The target is a bacteriophage protein from Enterobacterales.

Target sequence: MISSKEMLDFARGSYSKFDAAGYICLSEEVEYRTCARSAYYALYHYLKSIADKLPGSYEDVSSHEKVIRKLLNSGDPKLMDLAQKMISTRKTRVRADYHIDKNFGKSEAYKILRIVEKIFKDAELSEGEVLDS

Starting minibinder: MEEAKKIYEEIKELLKELVELYKDYDPKDEEKVEYFEAVALEYSNRIKELDELVEDEDEFYNKLEMLEEKYHVDIEFVHVIIDRMLVKKKKENN

Folding the sequences together gives this model.
Amino acid sequence: MISSKEMLDFARGSYSKFDAAGYICLSEEVEYRTCARSAYYALYHYLKSIADKLPGSYEDVSSHEKVIRKLLNSGDPKLMDLAQKMISTRKTRVRADYHIDKNFGKSEAYKILRIVEKIFKDAELSEGEVLDS
Amino acid sequence: MEEAKKIYEEIKELLKELVELYKDYDPKDEEKVEYFEAVALEYSNRIKELDELVEDEDEFYNKLEMLEEKYHVDIEFVHVIIDRMLVKKKKENN
Repeated sequence: MISSKEMLDFARGSYSKFDAAGYICLSEEVEYRTCARSAYYALYHYLKSIADKLPGSYEDVSSHEKVIRKLLNSGDPKLMDLAQKMISTRKTRVRADYHIDKNFGKSEAYKILRIVEKIFKDAELSEGEVLDS
Repeated sequence: MEEAKKIYEEIKELLKELVELYKDYDPKDEEKVEYFEAVALEYSNRIKELDELVEDEDEFYNKLEMLEEKYHVDIEFVHVIIDRMLVKKKKENN
């Protein structure tokens, strides 16, 4: 399984490719959508590593929804805030993946990338071992 | 709600078809590529349509994720879908 850090690095690469000469370009929109998808999945895998250590059993839900419910029900305001960020970025991921007729540009990719980067940076300052999982 | 259930069932059938088509995907076979693109476009359009119709988007995203987990949809598969759709969109805008 690819680590959350590896996925964030991939998302950063997708976002920054338009600043580098010689990159193989499919289209700018493909790269922005790829950035958003990868950033969301980086966040999901990171939050899953936390949620897997939390109590709670949830039947007939996705692994994403299980993470969200465990964090929301944790009673910890920091973890509940992370759940809210996962919920908001989840919507962006669905748009990036499936709303092909809608415009998806640099600002949408930047917004989700900044959210996830800040979460990872805050985690690194607190406890670097979480980012390695 | 009957409309949403119908669209969701269409999403399930389209994903099943895409998974089978992807097993055989050959970017050099124009007929296979065109058919894959057509099914991928319809799959994406049904997801978009349902996303815009539902009252509880979080429940829809939960169901969509369960479906993706069932059929082992991964990042590379979705990337191919997006790439092909955007290429087709670019051609239509010329």

All structures and binding effects here are computed predictions, not measurements.

Round 1 tries M66->K, which is predicted to weaken the association greatly relative to the starting design, our first baseline. M66, on binder helix 3, lies against the target loop of D60, V61 and S62. Lysine keeps those contacts and adds a salt bridge to D60, but the binder shifts, losing packing against target H99 and a salt bridge to target K91. The new charge pair apparently cannot make up for that, so methionine stays.

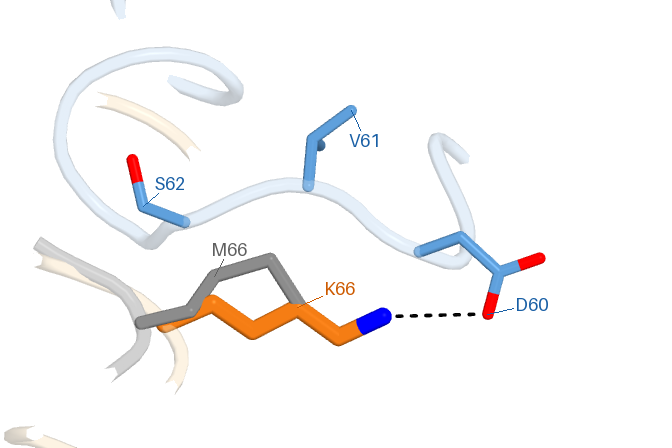
M66->K beside target D60, V61 and S62, with the old side chain gray, the new one orange and target residues blue. The close-ups each come from a single predicted structure, whose polar contacts are dashed; the text goes by what most predictions agree on, which may be fewer bonds.

After D24->V in round 2, the binder is expected to hold on about as tightly as the baseline. This helix 1 position makes no steady contact with the target as either aspartate or valine, which probably explains why removing the charge matters so little. The replacement is not kept.

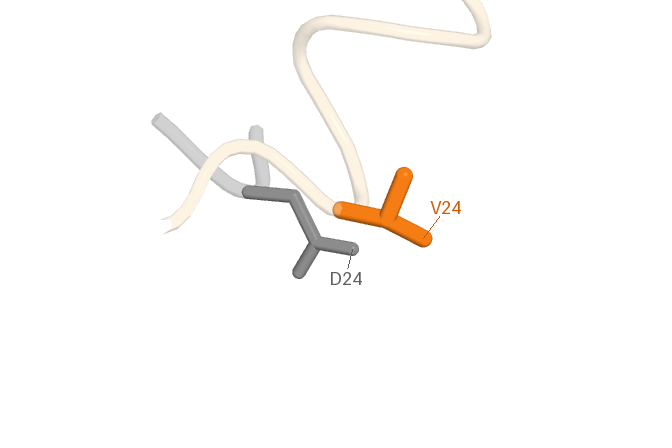
D24->V, with no target residue near enough to be drawn.

Round 3 is D58->N, and the outcome is a predicted gain in binding. D58 on binder helix 3 forms a salt bridge with target R90, whereas the neutral asparagine only grazes target E65, I87 and R90. The contacts don't explain why giving up that bridge helps. N58 joins the baseline.

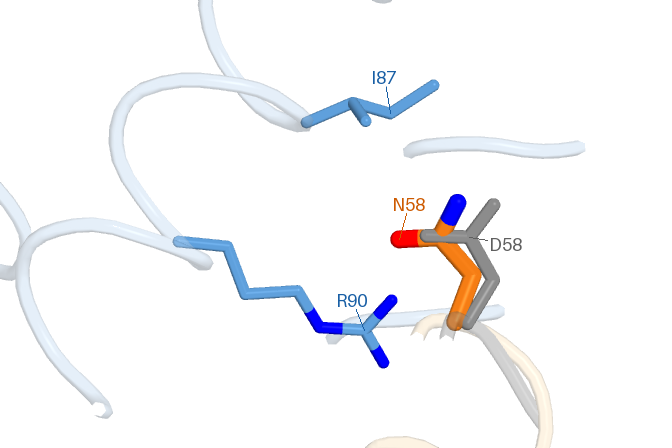
D58->N near target I87 and R90.

With E57->Q in place for round 4, modelled binding is much weaker than for the baseline. Binder E57, also on helix 3, rests against target K91 and pairs with its charge. Glutamine is similar in size but neutral, and finds no steady partner, so the charge seems to be what holds this side chain at the interface. E57 stays.

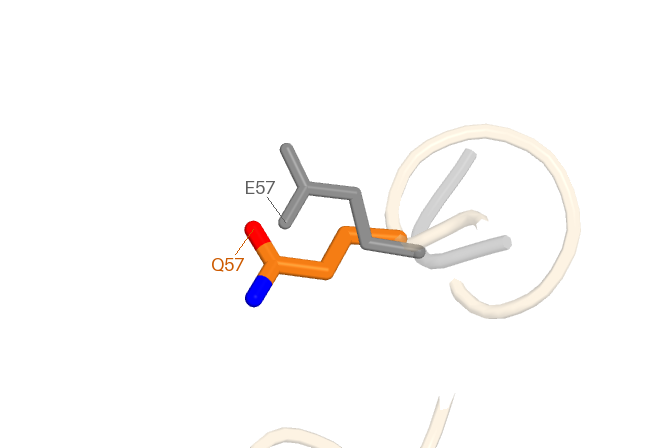
E57->Q, with the old binder laid onto the new pose and no target residue close enough to draw.

Round 5 applies M66->K to the baseline carrying N58, and the computed association weakens sharply. Methionine lies along target D60, V61 and S62, but the lysine variant cannot be placed on the target with any confidence, so there are no new contacts to interpret. It is dropped.

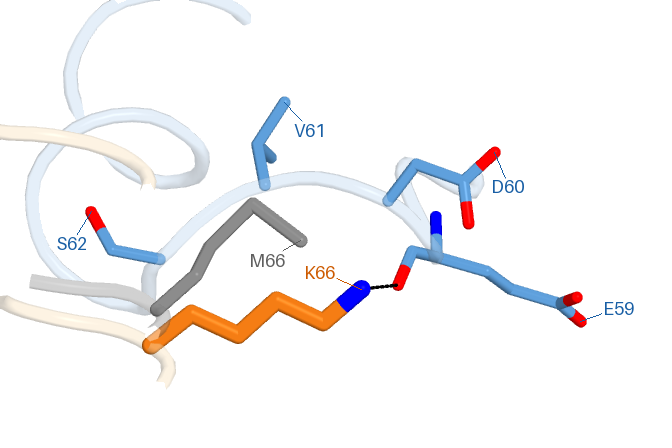
M66->K with target E59, D60, V61 and S62.

After R84->N in round 6, the binder is predicted to hold on far more loosely than the baseline. R84 on binder helix 4 has no steady target contact. Asparagine meets target Y23 in a shifted pose, while binder helix 2 loses its packing against target H99 and its salt bridge to target K102. A residue outside the interface can apparently still influence docking. R84 is retained.

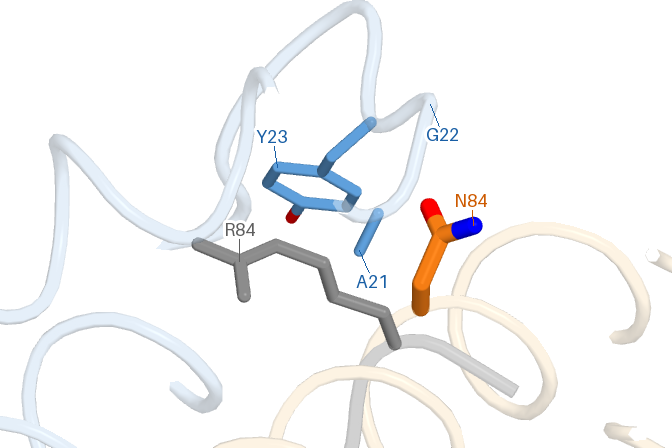
R84->N near target A21, G22 and Y23, with the old binder laid onto the new pose.

Round 7 combines M66->K/I75->V, and the outcome is a large loss of predicted binding. K66 still lies along the target's D60 to S62 loop. On binder helix 4, I75 has no steady contact in this baseline, and valine only brushes target Y41 and D97. The pose shifts, again at the expense of contacts with target H99 and K102. The lysine alone could account for the loss, leaving the valine's effect unknown. Neither is kept.

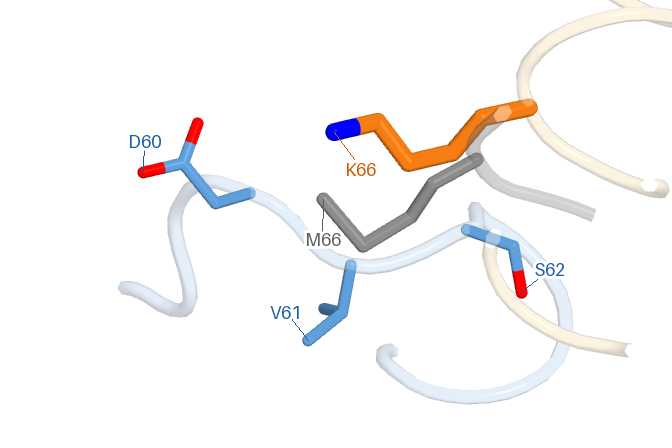
M66->K, from the paired replacement, against target D60, V61 and S62.

With S44->Y/V80->L in round 8, predicted binding is stronger than for the baseline. S44 on binder helix 2 hydrogen bonds to the backbone of target Y98 and touches target I100. The longer tyrosine bonds to the backbone of target D97 and lies against both Y98 and I100. Position 80 on helix 4 has no steady target contact before or after.

The pose shifts, bringing binder E68 against target Y98 and binder I75 against target F10. Packing at target H99 and the bridge to target K102 go here too, so they seem dispensable. Tyrosine is the more visible change, but the two replacements are not tested separately, and both enter the baseline.

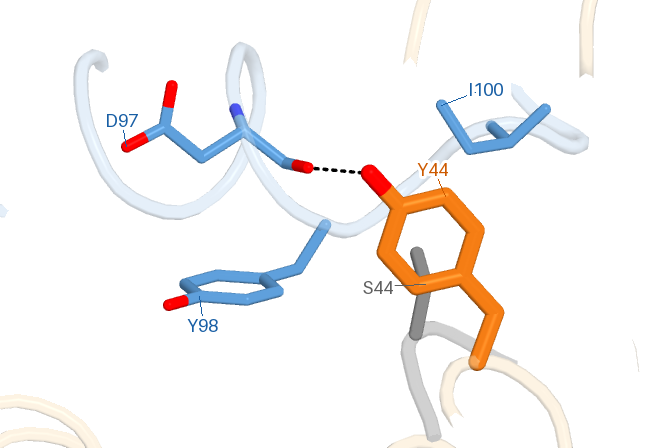
S44->Y beside target D97, Y98 and I100.

Round 9 makes D51->E, which strengthens the modelled association relative to that new baseline. Aspartate on binder helix 2 now scarcely reaches target H99, while glutamate hydrogen bonds to it. The likely reason is reach, since an extra methylene carries the same carboxylate a little farther. E51 is carried forward.

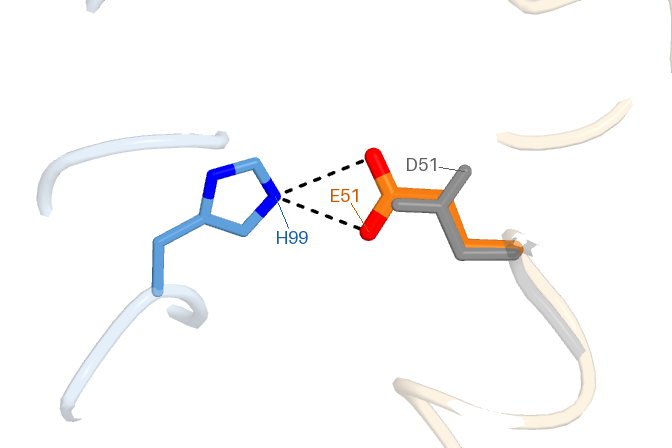
D51->E next to target H99.

After D83->Q in round 10, the binder's expected grip is looser than the baseline's. D83 on helix 4 only skims target V30, whereas glutamine settles against it and hydrogen bonds to the backbone of target A96. Elsewhere, though, binder Y44 loses its bond to target D97, binder E57 its bridge to target K91, and binder M85 its contact with target I100. Those losses may outweigh the local gain, and D83 stays.

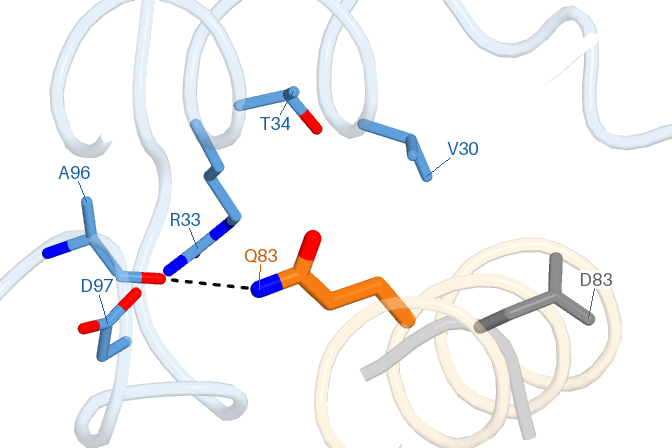
D83->Q among target V30, R33, T34, A96 and D97.

Round 11 is K90->R, and the outcome is no real change in predicted binding. The lysine on binder helix 4 makes only glancing contact with target L26 and S27, and arginine adds a hydrogen bond to the L26 backbone. The bridge from binder E57 to target K91 disappears, so either the effects cancel or that bridge matters less than round 4 suggests. The baseline keeps K90.

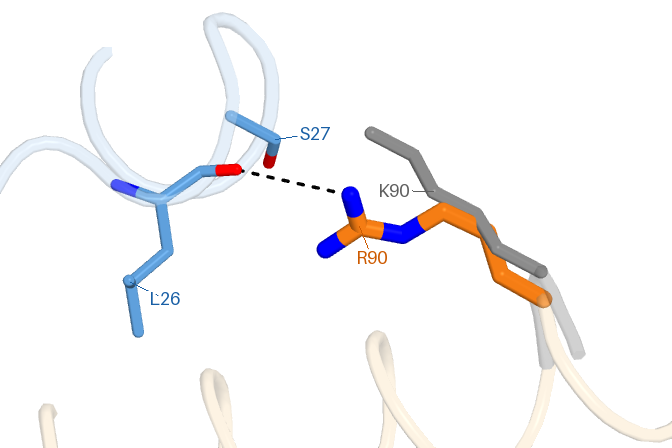
K90->R near target L26 and S27.

With M66->K placed on the current baseline in round 12, computed binding is much weaker. Lysine keeps methionine's contacts with target V61 and S62 but not D60. Binder Y43 also comes off target Y98, and binder Y61 off target R90, although other contacts form. A penalty that persists across backgrounds suggests this site suits an uncharged side chain, despite the nearby acid. M66 remains.

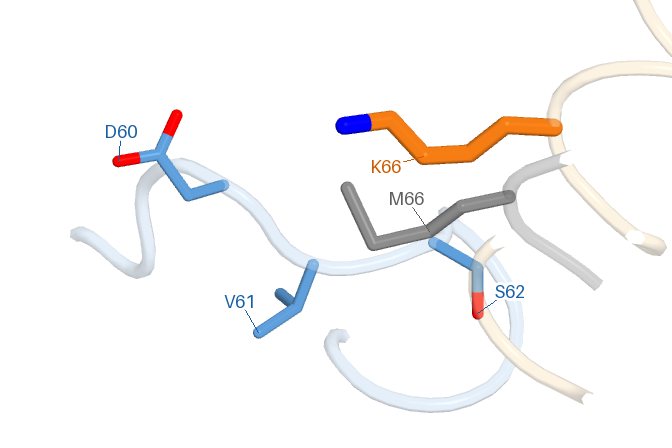
M66->K alongside target D60, V61 and S62.

Round 13 tries L86->F, which greatly weakens the predicted association relative to the baseline. L86 on binder helix 4 nestles against target E29 and V30. Phenylalanine meets target I100 instead, and the binder shifts, with its Y43, E57 and Y61 losing contacts to target Y98, K91 and R90 respectively. Both side chains are hydrophobic, so shape is the likelier issue. Leucine is retained.

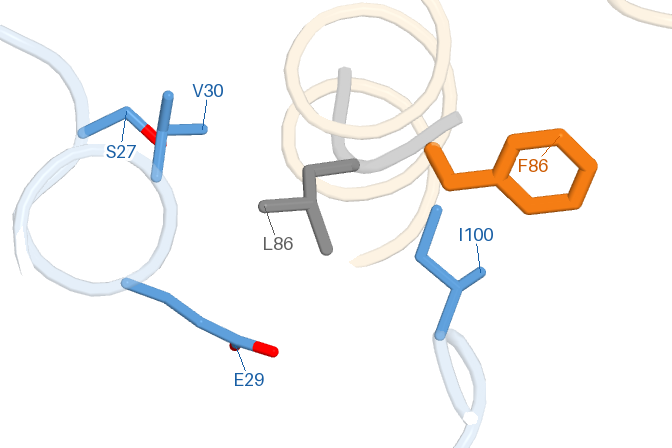
L86->F with target S27, E29, V30 and I100.

After Y44->K/L86->M in round 14, the modelled binder holds on far more loosely than the baseline. K44 preserves the bond to the target's D97 backbone and the contact with I100, but puts a positive charge close to target R37. M86 leaves target E29 and V30 and just grazes I100, and the pose shifts. Charge repulsion and lost leucine packing are both plausible causes that this round cannot separate. Both replacements are discarded.

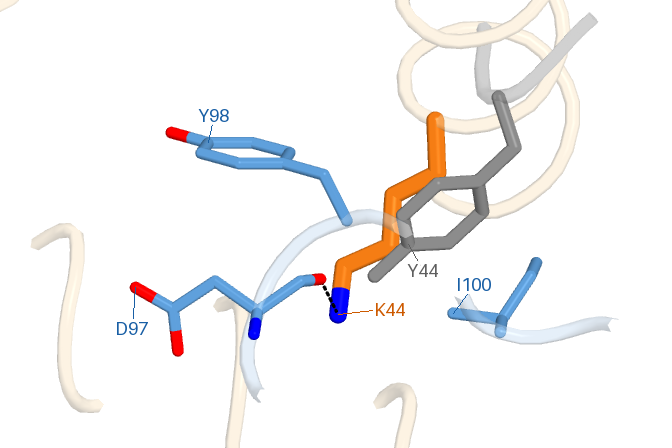
Y44->K beside target D97, Y98 and I100.

Round 15 pairs Y44->F/K89->A, and the outcome is a loss of predicted binding. Phenylalanine sits against target Y98 and I100, but lacks the tyrosine hydroxyl and makes no bond to the target's D97 backbone. On binder helix 4, alanine gives up K89's hydrogen bond to the backbone of target I100. Either missing bond could contribute, and neither replacement is kept.

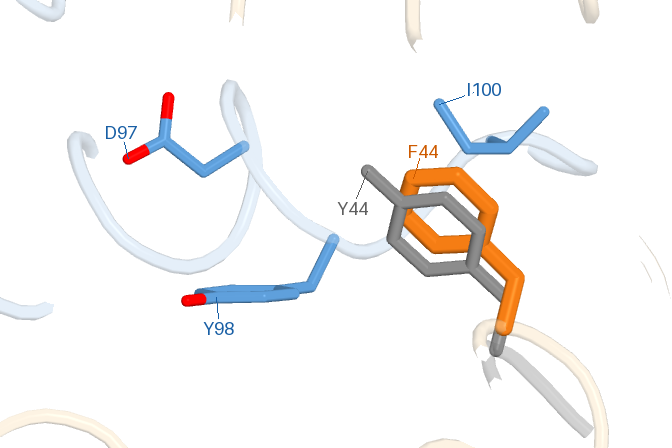
Y44->F against target D97, Y98 and I100.

With E65->Q in round 16, binding is expected to be much weaker than for the baseline. Binder E65 on helix 3 lies against target S62 and H64, hydrogen bonds to S62, and forms salt bridges with target R90 and R93. Glutamine keeps the packing and hydrogen bonds to H64 and R93, but cannot offer the arginines a countercharge. Neutral hydrogen bonds look like a poor substitute here, so the glutamate stays.

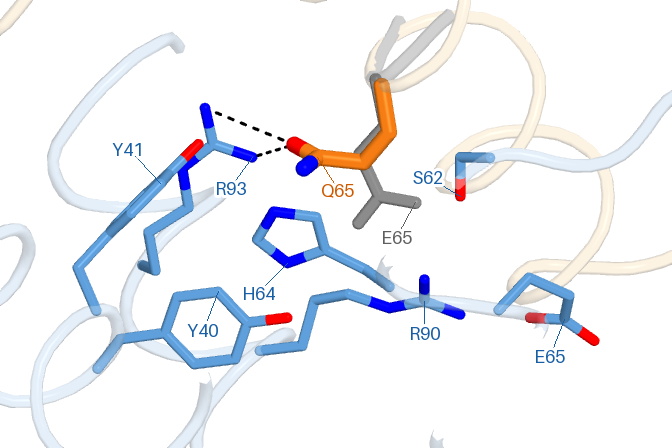
Binder E65->Q among target residues including S62, H64, R90 and R93.

Round 17 tests M66->L, which weakens the computed association relative to the baseline. Leucine still touches target V61 and S62 but loses D60, and binder Y43 comes off target Y98. The penalty is smaller than for lysine, suggesting that nonpolar character helps and that methionine's longer, unbranched chain follows this loop better. The baseline is unchanged.

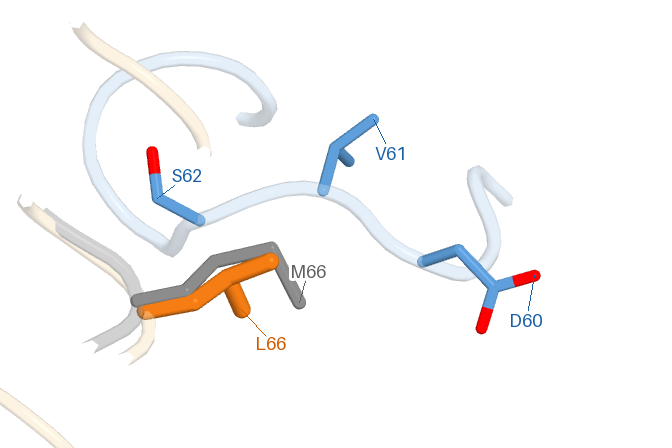
M66->L beside target D60, V61 and S62.

After K89->G in round 18, the binder is predicted to hold on more loosely than the baseline. Glycine loses the hydrogen bond to the target's I100 backbone, and binder I75 parts from target F10. Glycine may also destabilize the helix, but the missing bond is what this variant shares with the alanine in round 15. K89 is retained.

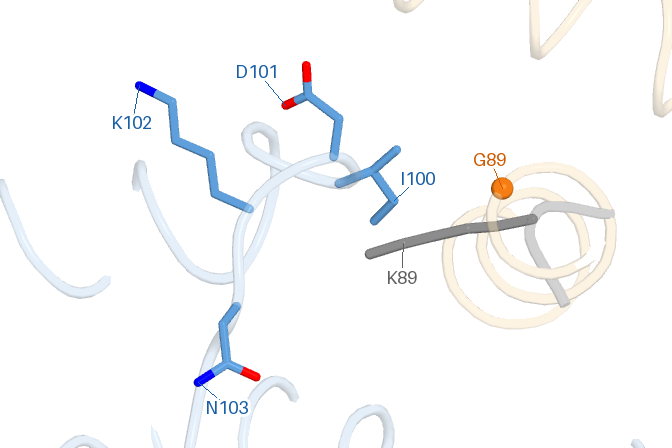
K89->G near target I100, D101, K102 and N103.

The best design overall is the baseline from round 9, carrying S44->Y/D51->E/D58->N/V80->L. Its predicted binding is far better than that of the starting design, and its interface is modelled with confidence.

Final sequence: MEEAKKIYEEIKELLKELVELYKDYDPKDEEKVEYFEAVALEYYNRIKELEELVEDENEFYNKLEMLEEKYHVDIEFVHLIIDRMLVKKKKENN

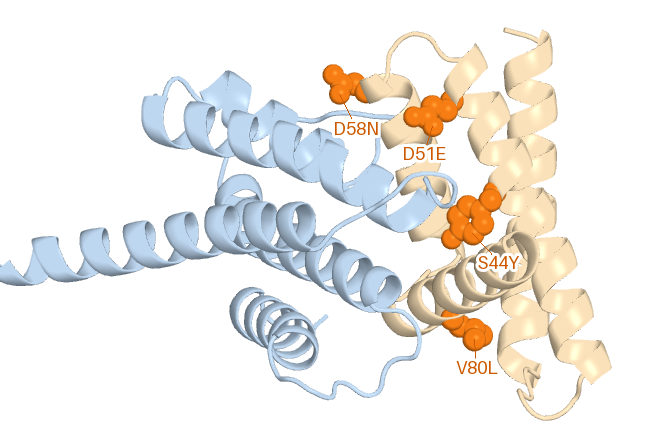
The whole final complex, with the target pale blue, the binder pale orange and side chains that differ from the start as orange spheres.

For this target, the predictions favor an interface spread over binder helices 2, 3 and 4. On helix 3, they want glutamate at 65 facing target R90 and R93, glutamate at 57 near target K91, and methionine at 66 along the target's D60 to S62 loop. Acid is not preferred everywhere, as asparagine does better than aspartate at 58. Binder Y61, N62, L64, E68 and E69 also line this face, though none is varied.

On helix 2, the favored choices are tyrosine at 44, which offers the target's D97 to I100 stretch both a ring and a hydroxyl (its gain is seen only together with L80), and glutamate at 51 to reach target H99. Binder Y43 and I47, also unvaried, cover target Y98. On helix 4, the predictions prefer leucine at 86 against target E29 and V30, and lysine at 89 to bond with the target's I100 backbone, with binder D83 and R84 left alone.

They disfavor lysine or leucine at binder position 66, glutamine at 57 or 65, phenylalanine at 86 and stripping the side chain from 89. A positive charge at 44, close to target R37, is probably best avoided too.